The binder covers a patch of mouse 5-hydroxyisourate hydrolase made of strand residues, a short loop near the N-terminus, and the C-terminal tail. Leucines and a tyrosine offer nonpolar surface there, alongside histidines, an arginine and exposed backbone.

Target sequence: MATESSPLTTHVLDTASGLPAQGLCLRLSRLEAPCQQWMELRTSYTNLDGRCPGLLTPSQIKPGTYKLFFDTERYWKERGQESFYPYVEVVFTITKETQKFHVPLLLSPWSYTTYRGS

Starting 92-residue minibinder: GRRALAREILREAEGIPSPGIYADMEEAARRMLSGEISAGEFLQAIDDILARGIIEAAQVSPELEDRAEELLLRAVRLIRRQIAREEAERHQ

This is the structural model for those sequences.
């Protein structure tokens, strides 16, 4: 599948339930010069495996600063759970459009962990 | 019971290539078995330890990263089932 070779991927694990986080809304943006504005590239929802196939296409990726916004408060509210964070944002830089990045999120109502995966 | 839970989780963790993960999990298990911490506190400890293991596994390969993630999710589910059983038994 083309998304398995996608230049940018994520994987969200719900560490309160022990399941992949299904149905989490995320938004991918790129910082655009000269206005220094975040331009949304895609809104997506994690699937049954906690992933977003086709988050970016190879034609969309280019060097720049990107942001993954995770609507985690909405995710937890839908599950009857109060969360400490209203959302989670992860900002990172891509220096070469030929690189691949995996940016996962380990998520609970009161804690999150992100790292550059493989 | 708690002893079987601890053994199962420790056995699965031996496959994660991370310095100190097994020793940290052994200590958390010892504390749970002695009553020093609850099963819920054990869950939080295992969650933290395995998150570190996932990050370290990711530095080796995506296949090991995936397996470490599966272990974390399974460990969470096993511990939560044990907590639920203990709560049900307390009300019996």
């Amino acid at each position: 599948m083309a998304t398995e070779s996608s230049p940018l991927t994520t994987h969200v694990l719900d560490t309160a339930s022990g399941l992949p986080a299904q149905g989490l809304c995320l938004r991918l943006s790129r910082l655009e010069a000269p206005c220094q504005q975040w331009m949304e590239l895609r809104t997506s929802y994690t699937n049954l495996d906690g992933r977003c196939p086709g988050l970016l296409t190879p034609s969309q990726i280019k060097p720049g600063t990107y942001k993954l916004f995770f609507d985690t408060e909405r995710y937890w509210k839908e599950r009857g759970q109060e969360s400490f964070y209203p959302y989670v944002e992860v900002v990172f830089t891509i220096t070469k459009e030929t690189q691949k990045f995996h940016v996962p999120l380990l998520l609970s109502p009161w804690s999150y962990t992100t790292y550059r995966g493989s | 019971g708690r002893r079987a839970l601890a053994r199962e989780i420790l056995r699965e963790a031996e496959g994660i290539p991370s310095p100190g993960i097994y020793a940290d999990m052994e200590e958390a298990a010892r504390r749970m078995l002695s009553g020093e911490i609850s099963a819920g506190e054990f869950l939080q400890a295992i969650d933290d330890i395995l998150a570190r293991g996932i990050i370290e596994a990711a530095q080796v390969s995506p296949e090991l990263e995936d397996r470490a993630e599966e272990l974390l999710l399974r460990a969470v589910r096993l511990i939560r089932r044990q907590i639920a059983r203990e709560e049900a038994e307390r009300h019996q």

All structures and binding outcomes here come from computation, with no experimental measurement behind them. Initially, binder helix 3 lies against target Leu106, Tyr115 and Ser118, while helix 4 runs from that tail past target His11 and Leu13 to the loop around Ala16. Each variant is built on and compared with the best design so far, which I call the template. Residues belong to the binder unless marked as the target's.

V76A leaves predicted binding about the same. Val76 on helix 4 rests on target Gly18, whereas alanine only grazes target Thr15 and Gly18. Leu72 and Arg80 pick up packing on the same loop, which may offset the smaller side chain.

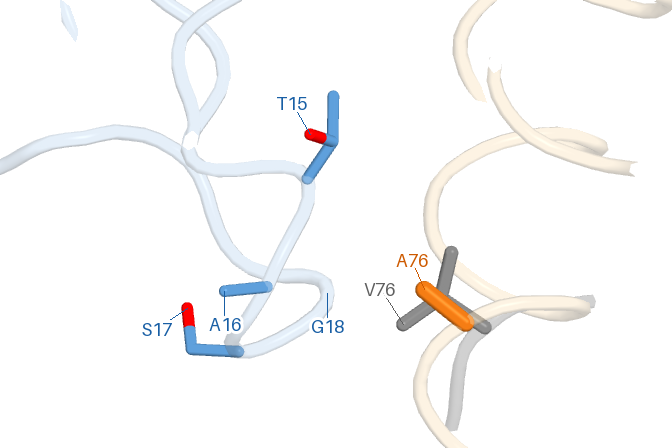
V76A, with the old side chain in gray, the new one in orange, and target Thr15 through Gly18 in blue. Here and below, any dashes link polar atoms that lie close in one sampled model; a bond that most other predictions lack is treated as absent in the text.

A51F+L72W is predicted to destabilize the complex severely. Ala51 and Leu72 originally just brush target Leu106 and Thr15, respectively. Two aromatic rings may be more than that space accepts, but the variant has no reliable placement on the target, so neither can be singled out.

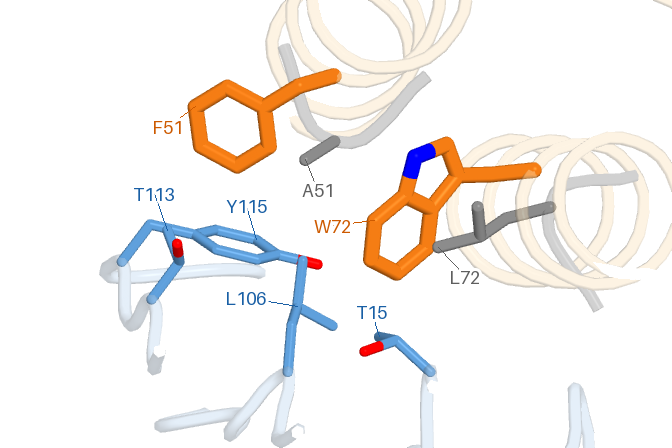
A51F+L72W with target Thr15, Leu106, Thr113 and Tyr115.

I55R is probably a predicted loss. Arginine still lies against target Tyr115 from helix 3, as isoleucine does, but neighboring Ile54 leaves target Leu106. A long, charged side chain may disturb this nonpolar packing, despite new contacts elsewhere.

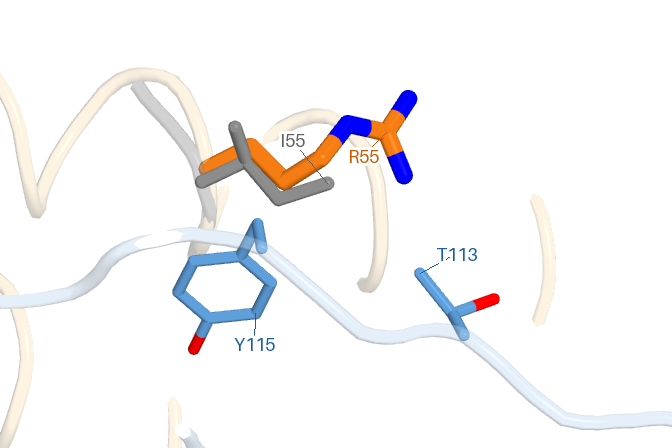
I55R beside target Thr113 and Tyr115.

With L73T, the modelled interaction gets weaker. Leu73 on helix 4 spans target Leu13, Gly18, Leu19 and Pro20, while threonine reaches only the first two. Glu69 and Arg77 also lose packing. The likely explanation is that a short, polar side chain covers this hydrophobic patch poorly.

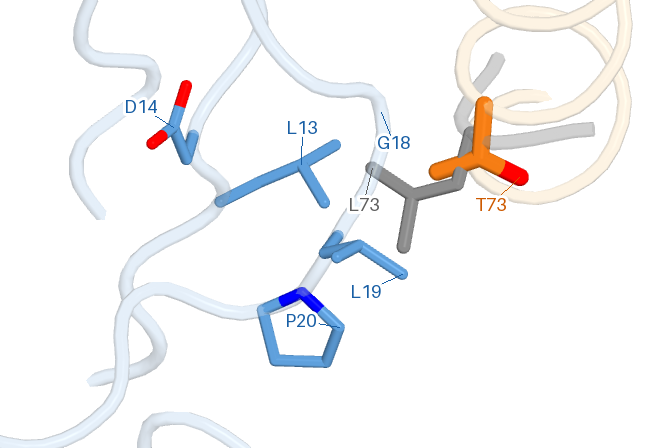
L73T with target Leu13, Gly18, Leu19 and Pro20.

I55W+V76Q is strongly disfavored by the calculation. In the template, Ile55 meets target Tyr115 and Val76 meets target Gly18, so the pair enlarges side chains in separate parts of the interface. No dependable bound arrangement emerges to show which is responsible.

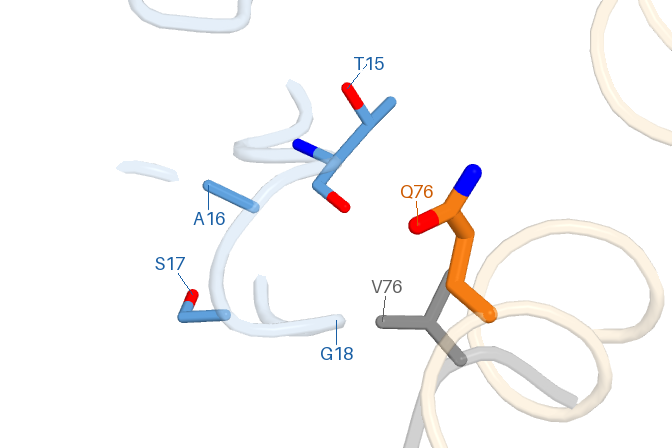
The V76Q substitution by target Thr15 through Gly18.

A58S+L73T is predicted to weaken binding. Ser58 on helix 3 keeps alanine's hydrogen bond to target Ser118, which is made through the binder's backbone. Thr73 again gives up target Leu19 and Pro20. Since L73T is also disfavored alone, it could account for the result without any harm from serine.

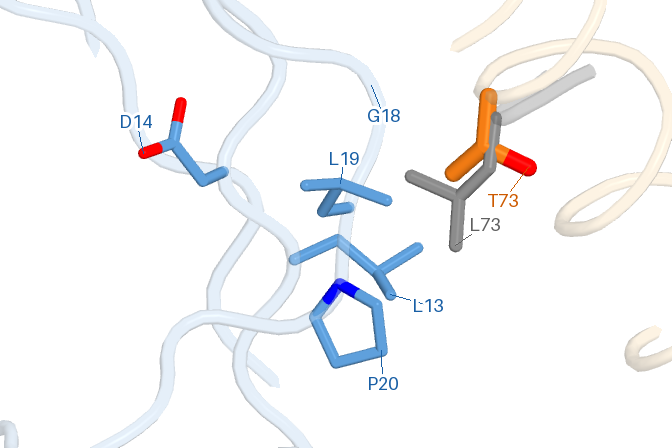
The L73T substitution among target Leu13, Asp14 and Gly18 through Pro20.

I55W+P62S brings a large predicted loss. Trp55 still contacts target Tyr115, and Ser62 on helix 4 still contacts target Ser118. However, Ile54 loses target Leu106, Glu65 its hydrogen bond to target Tyr115, and Leu73 target Pro20. New contacts with target Trp110 and Ser111 suggest that the binder shifts at the expense of its original fit.

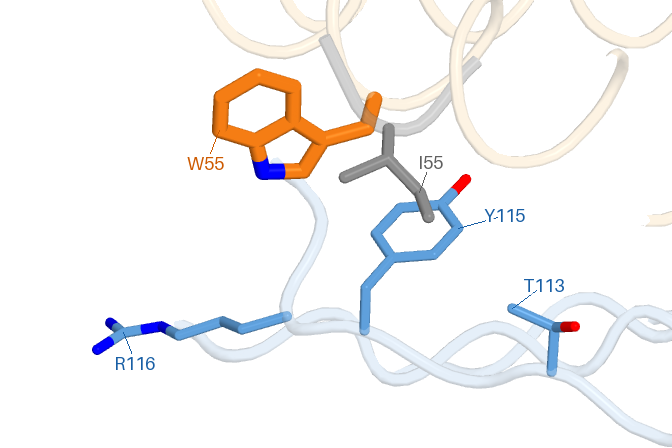
The I55W substitution with target Thr113, Tyr115 and Arg116.

I54M+D66Q is predicted to destabilize the complex. Methionine on helix 3 preserves packing against target Leu106 and Tyr115. On helix 4, neutral glutamine forfeits Asp66's salt bridge to target Arg51 and finds no lasting partner. The missing charge pair is a plausible cause, though Leu73 also slips off target Pro20 and neither substitution is isolated.

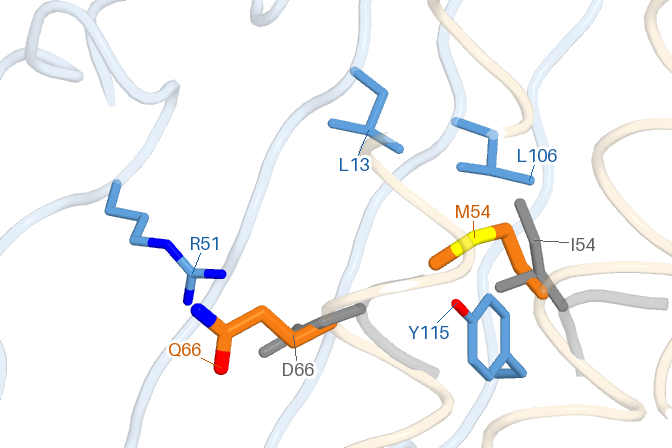
I54M+D66Q with target Leu13, Arg51, Leu106 and Tyr115.

For A58T+R80F, the modelled interaction gets much weaker. Ala58 normally bonds through its backbone to target Ser118, and Arg80 on helix 4 bonds to the backbone of target Ala16. A phenylalanine side chain cannot replace that bond, and threonine is less comfortable in a helix than alanine. Without a trustworthy pose, both explanations remain guesses.

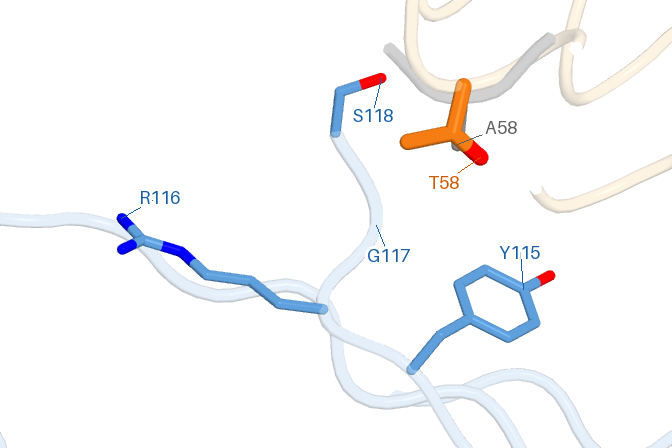
The A58T substitution beside target Tyr115 through Ser118.

V76L+R77L is predicted to weaken binding sharply. Position 76 moves from target Gly18 to target Thr15. Arg77 both lies against target Gly18 and hydrogen-bonds to its backbone, whereas Leu77 merely skims target Ser17. Exposed backbone probably needs a polar partner here, although the pair does not isolate that effect.

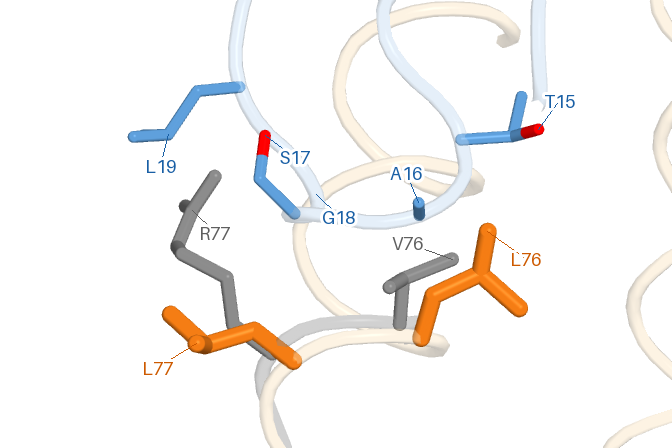
V76L+R77L along target Thr15 through Leu19.

E65L is disfavored by the calculation. Glu65 on helix 4 hydrogen-bonds to target Tyr115 and Ser118, including the latter's backbone. Leucine can make none of these bonds and hardly reaches the target. Ala58 and Pro62 also lose target Ser118, suggesting that the carboxylate holds the tail in place for its neighbors.

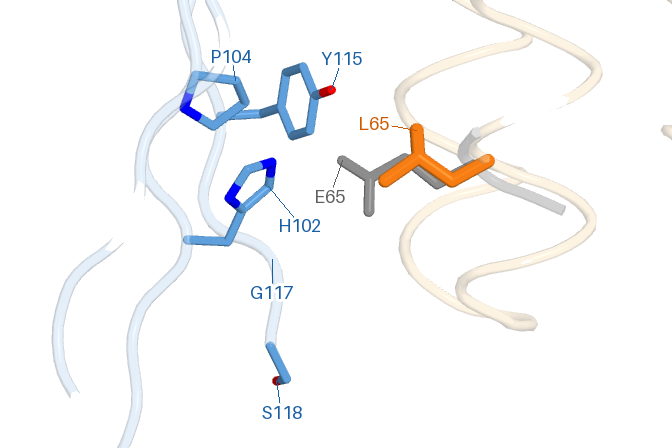
E65L with target His102, Tyr115, Gly117 and Ser118.

I55V+E69Y produces a large predicted loss. Valine retains contact with target Tyr115. On helix 4, Tyr69 keeps Glu69's packing on target Leu13, adds target Leu106, and trades a hydrogen bond with target His11 for one with target Tyr115. Leu73 meanwhile loses target Pro20. These exchanges do not clearly explain so large a drop.

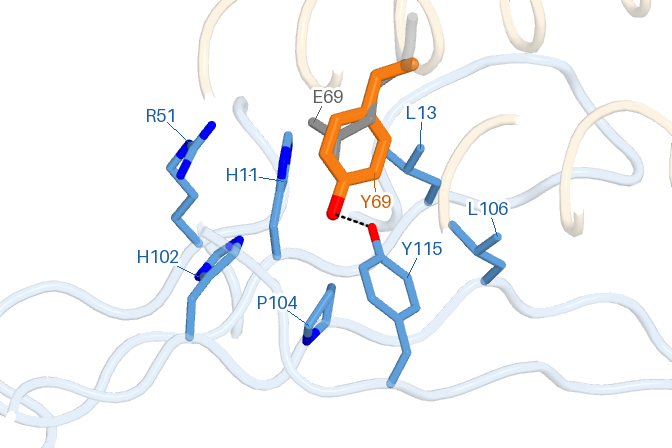
The E69Y substitution among target His11, Leu13, Leu106 and Tyr115.

V76K makes no appreciable difference to the modelled interaction. Lysine leans on target Thr15 instead of Gly18, and Arg80 moves its hydrogen bond from the backbone of target Ala16 to that of target Ser17. Together with V76A, this suggests that position 76 tolerates quite different side chains.

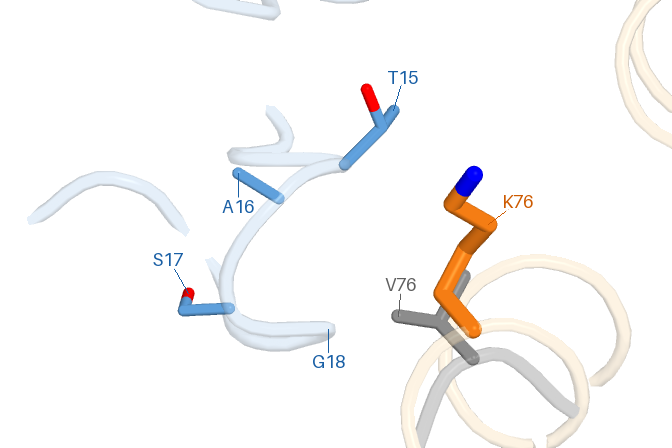
V76K next to target Thr15 through Gly18.

I54V+S61G is roughly neutral in the calculation. The shorter Val54 keeps target Tyr115 but lets go of target Leu106, which Leu72 now contacts, perhaps in compensation. Loop position 61 stays marginal to target Ser118. Glu65 loses its bond to target Tyr115, while Gln59 gains one to the backbone of target Arg116.

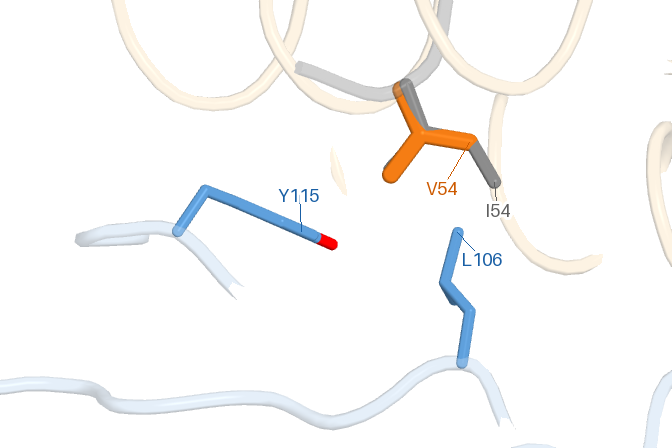
The I54V substitution with target Leu106 and Tyr115.

I54L+V76T is predicted to strengthen binding, and it becomes the template. Leu54 keeps target Leu106 and Tyr115, and Thr76 keeps target Gly18. As in the preceding variant, Leu72 gains target Leu106, Gln59 bonds to the backbone of target Arg116, and Glu65 loses its bond to target Tyr115. Having both Leu54 and Leu72 on target Leu106 may make the difference, but threonine could also contribute.

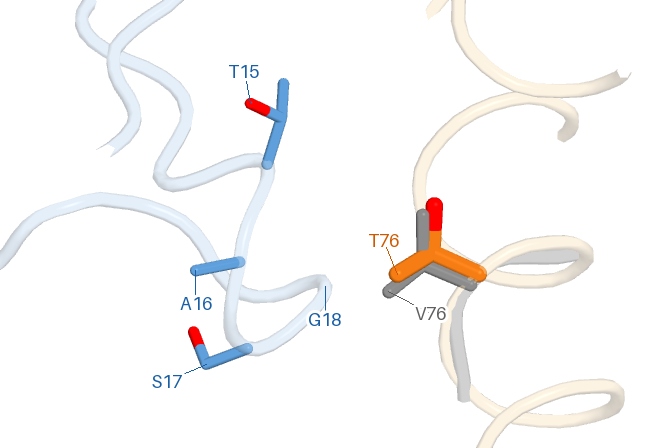
The V76T substitution against target Thr15 through Gly18.

I55E+E65S is predicted to destabilize the complex greatly. Glu55 stays on target Tyr115 but puts a charge where isoleucine is nonpolar. Ser65 lacks glutamate's bonds to target Ser118, and Ala58 and Pro62 lose that residue too. The resemblance to E65L points to a released tail, suggesting that polarity without enough reach is insufficient.

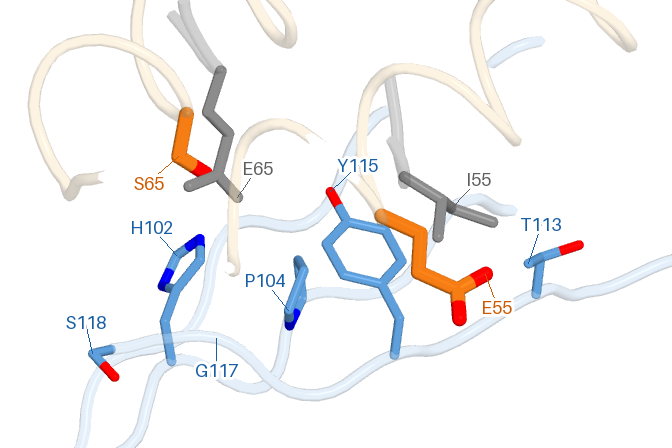
I55E+E65S with target His102, Thr113, Tyr115 and Ser118.

With S61D+L73G, the modelled interaction gets far weaker. Asp61, like serine, scarcely meets target Ser118. Gly73 has no side chain to cover leucine's patch and retains only glancing contact with target Leu13 and Gly18. Lost packing and a more flexible helix are likely causes, though the added charge may play a part.

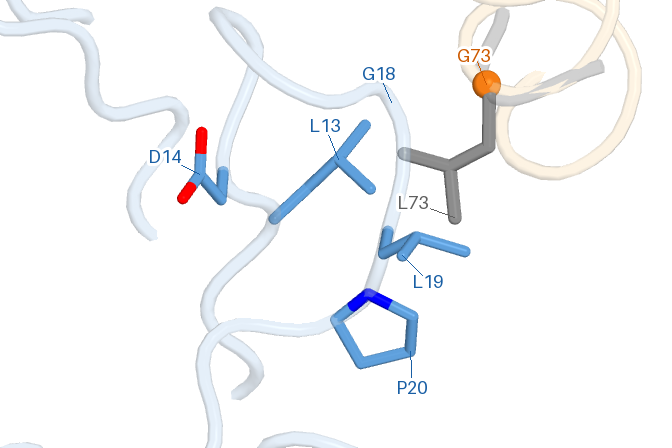
The L73G substitution with target Leu13, Gly18, Leu19 and Pro20.

D47N+E69K is a predicted gain, and both substitutions join the template. Position 47 on helix 3 remains at the fringe of target Thr15. Lys69 keeps glutamate's hydrogen bond to target His11 and packing on target Leu13, adding a bond to target His102 and packing on target His11 and Pro104. Glu65 regains its bond to target Tyr115, and Asp66 pairs with target Arg51. Lysine's flexible stem and terminal donor seem to suit this site despite the like charge of that arginine nearby, although Asn47's share is untested.

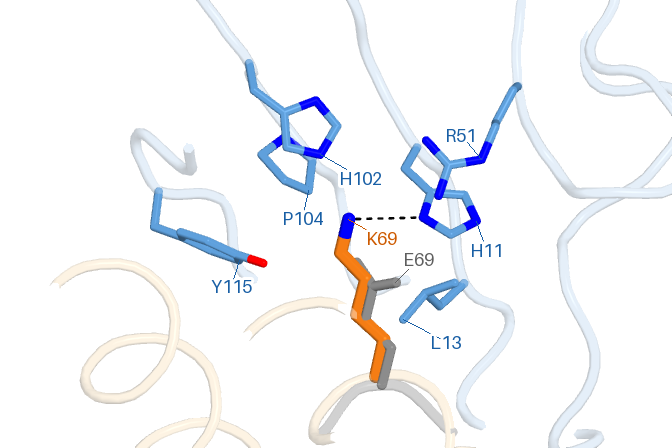
The E69K substitution among target His11, Leu13, Arg51, His102 and Pro104.

I55P is slightly favored by the calculation and is carried forward. Proline rests on target Tyr115 as isoleucine does, while Ala58 loses packing on that ring and Leu72 leaves target Leu106. Proline usually strains a helix, and the contacts do not explain this small gain.

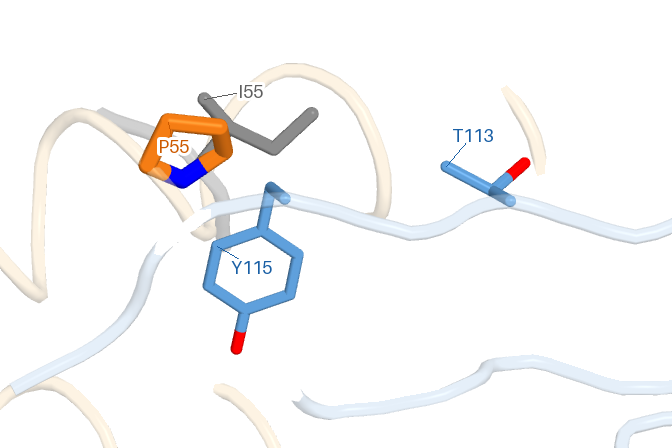
I55P beside target Thr113 and Tyr115.

The best design overall carries D47N+I54L+I55P+E69K+V76T. It has a confidently modelled interface and is strongly favored over the start by the calculation.

Final sequence: GRRALAREILREAEGIPSPGIYADMEEAARRMLSGEISAGEFLQAINDILARGLPEAAQVSPELEDRAKELLLRATRLIRRQIAREEAERHQ

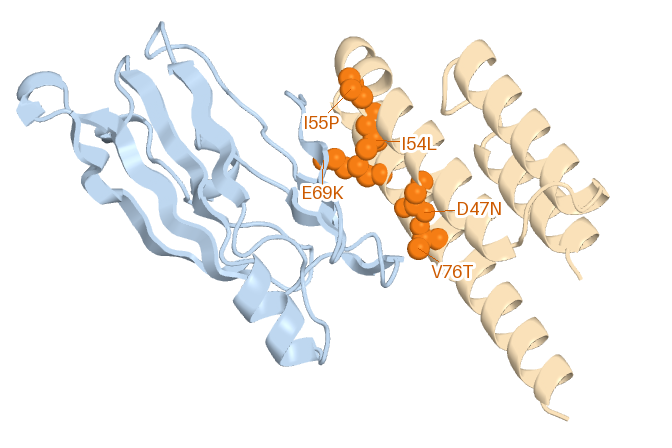
The whole final complex, with the target in pale blue, the binder in pale orange, and side chains that differ from the start as orange spheres.

Against this target, the predictions favor nonpolar packing bordered by well-placed hydrogen bonds. Leu73 covers target Leu13, Gly18, Leu19 and Pro20, while Leu54 spans target Leu106 and Tyr115, helped on that ring by proline or isoleucine at 55. Glu65 supplies a long acceptor for the target's tail, supported by Pro62 and the Ala58 backbone. Lys69, favored together with Asn47, reaches target His11 and His102, and Asp66 provides a negative charge for target Arg51. Arg77 and Arg80 donate hydrogen bonds to the backbone of target Gly18 and Ala16. Position 76 is comparatively permissive.

The predictions argue against shrinking Leu73, removing the Glu65 carboxylate and, probably, placing arginine at 55. On the less direct evidence of paired substitutions, they also discourage large aromatics at 51, 55, 69 or 72, neutralizing Asp66, and replacing Arg77 or Arg80 with nonpolar side chains.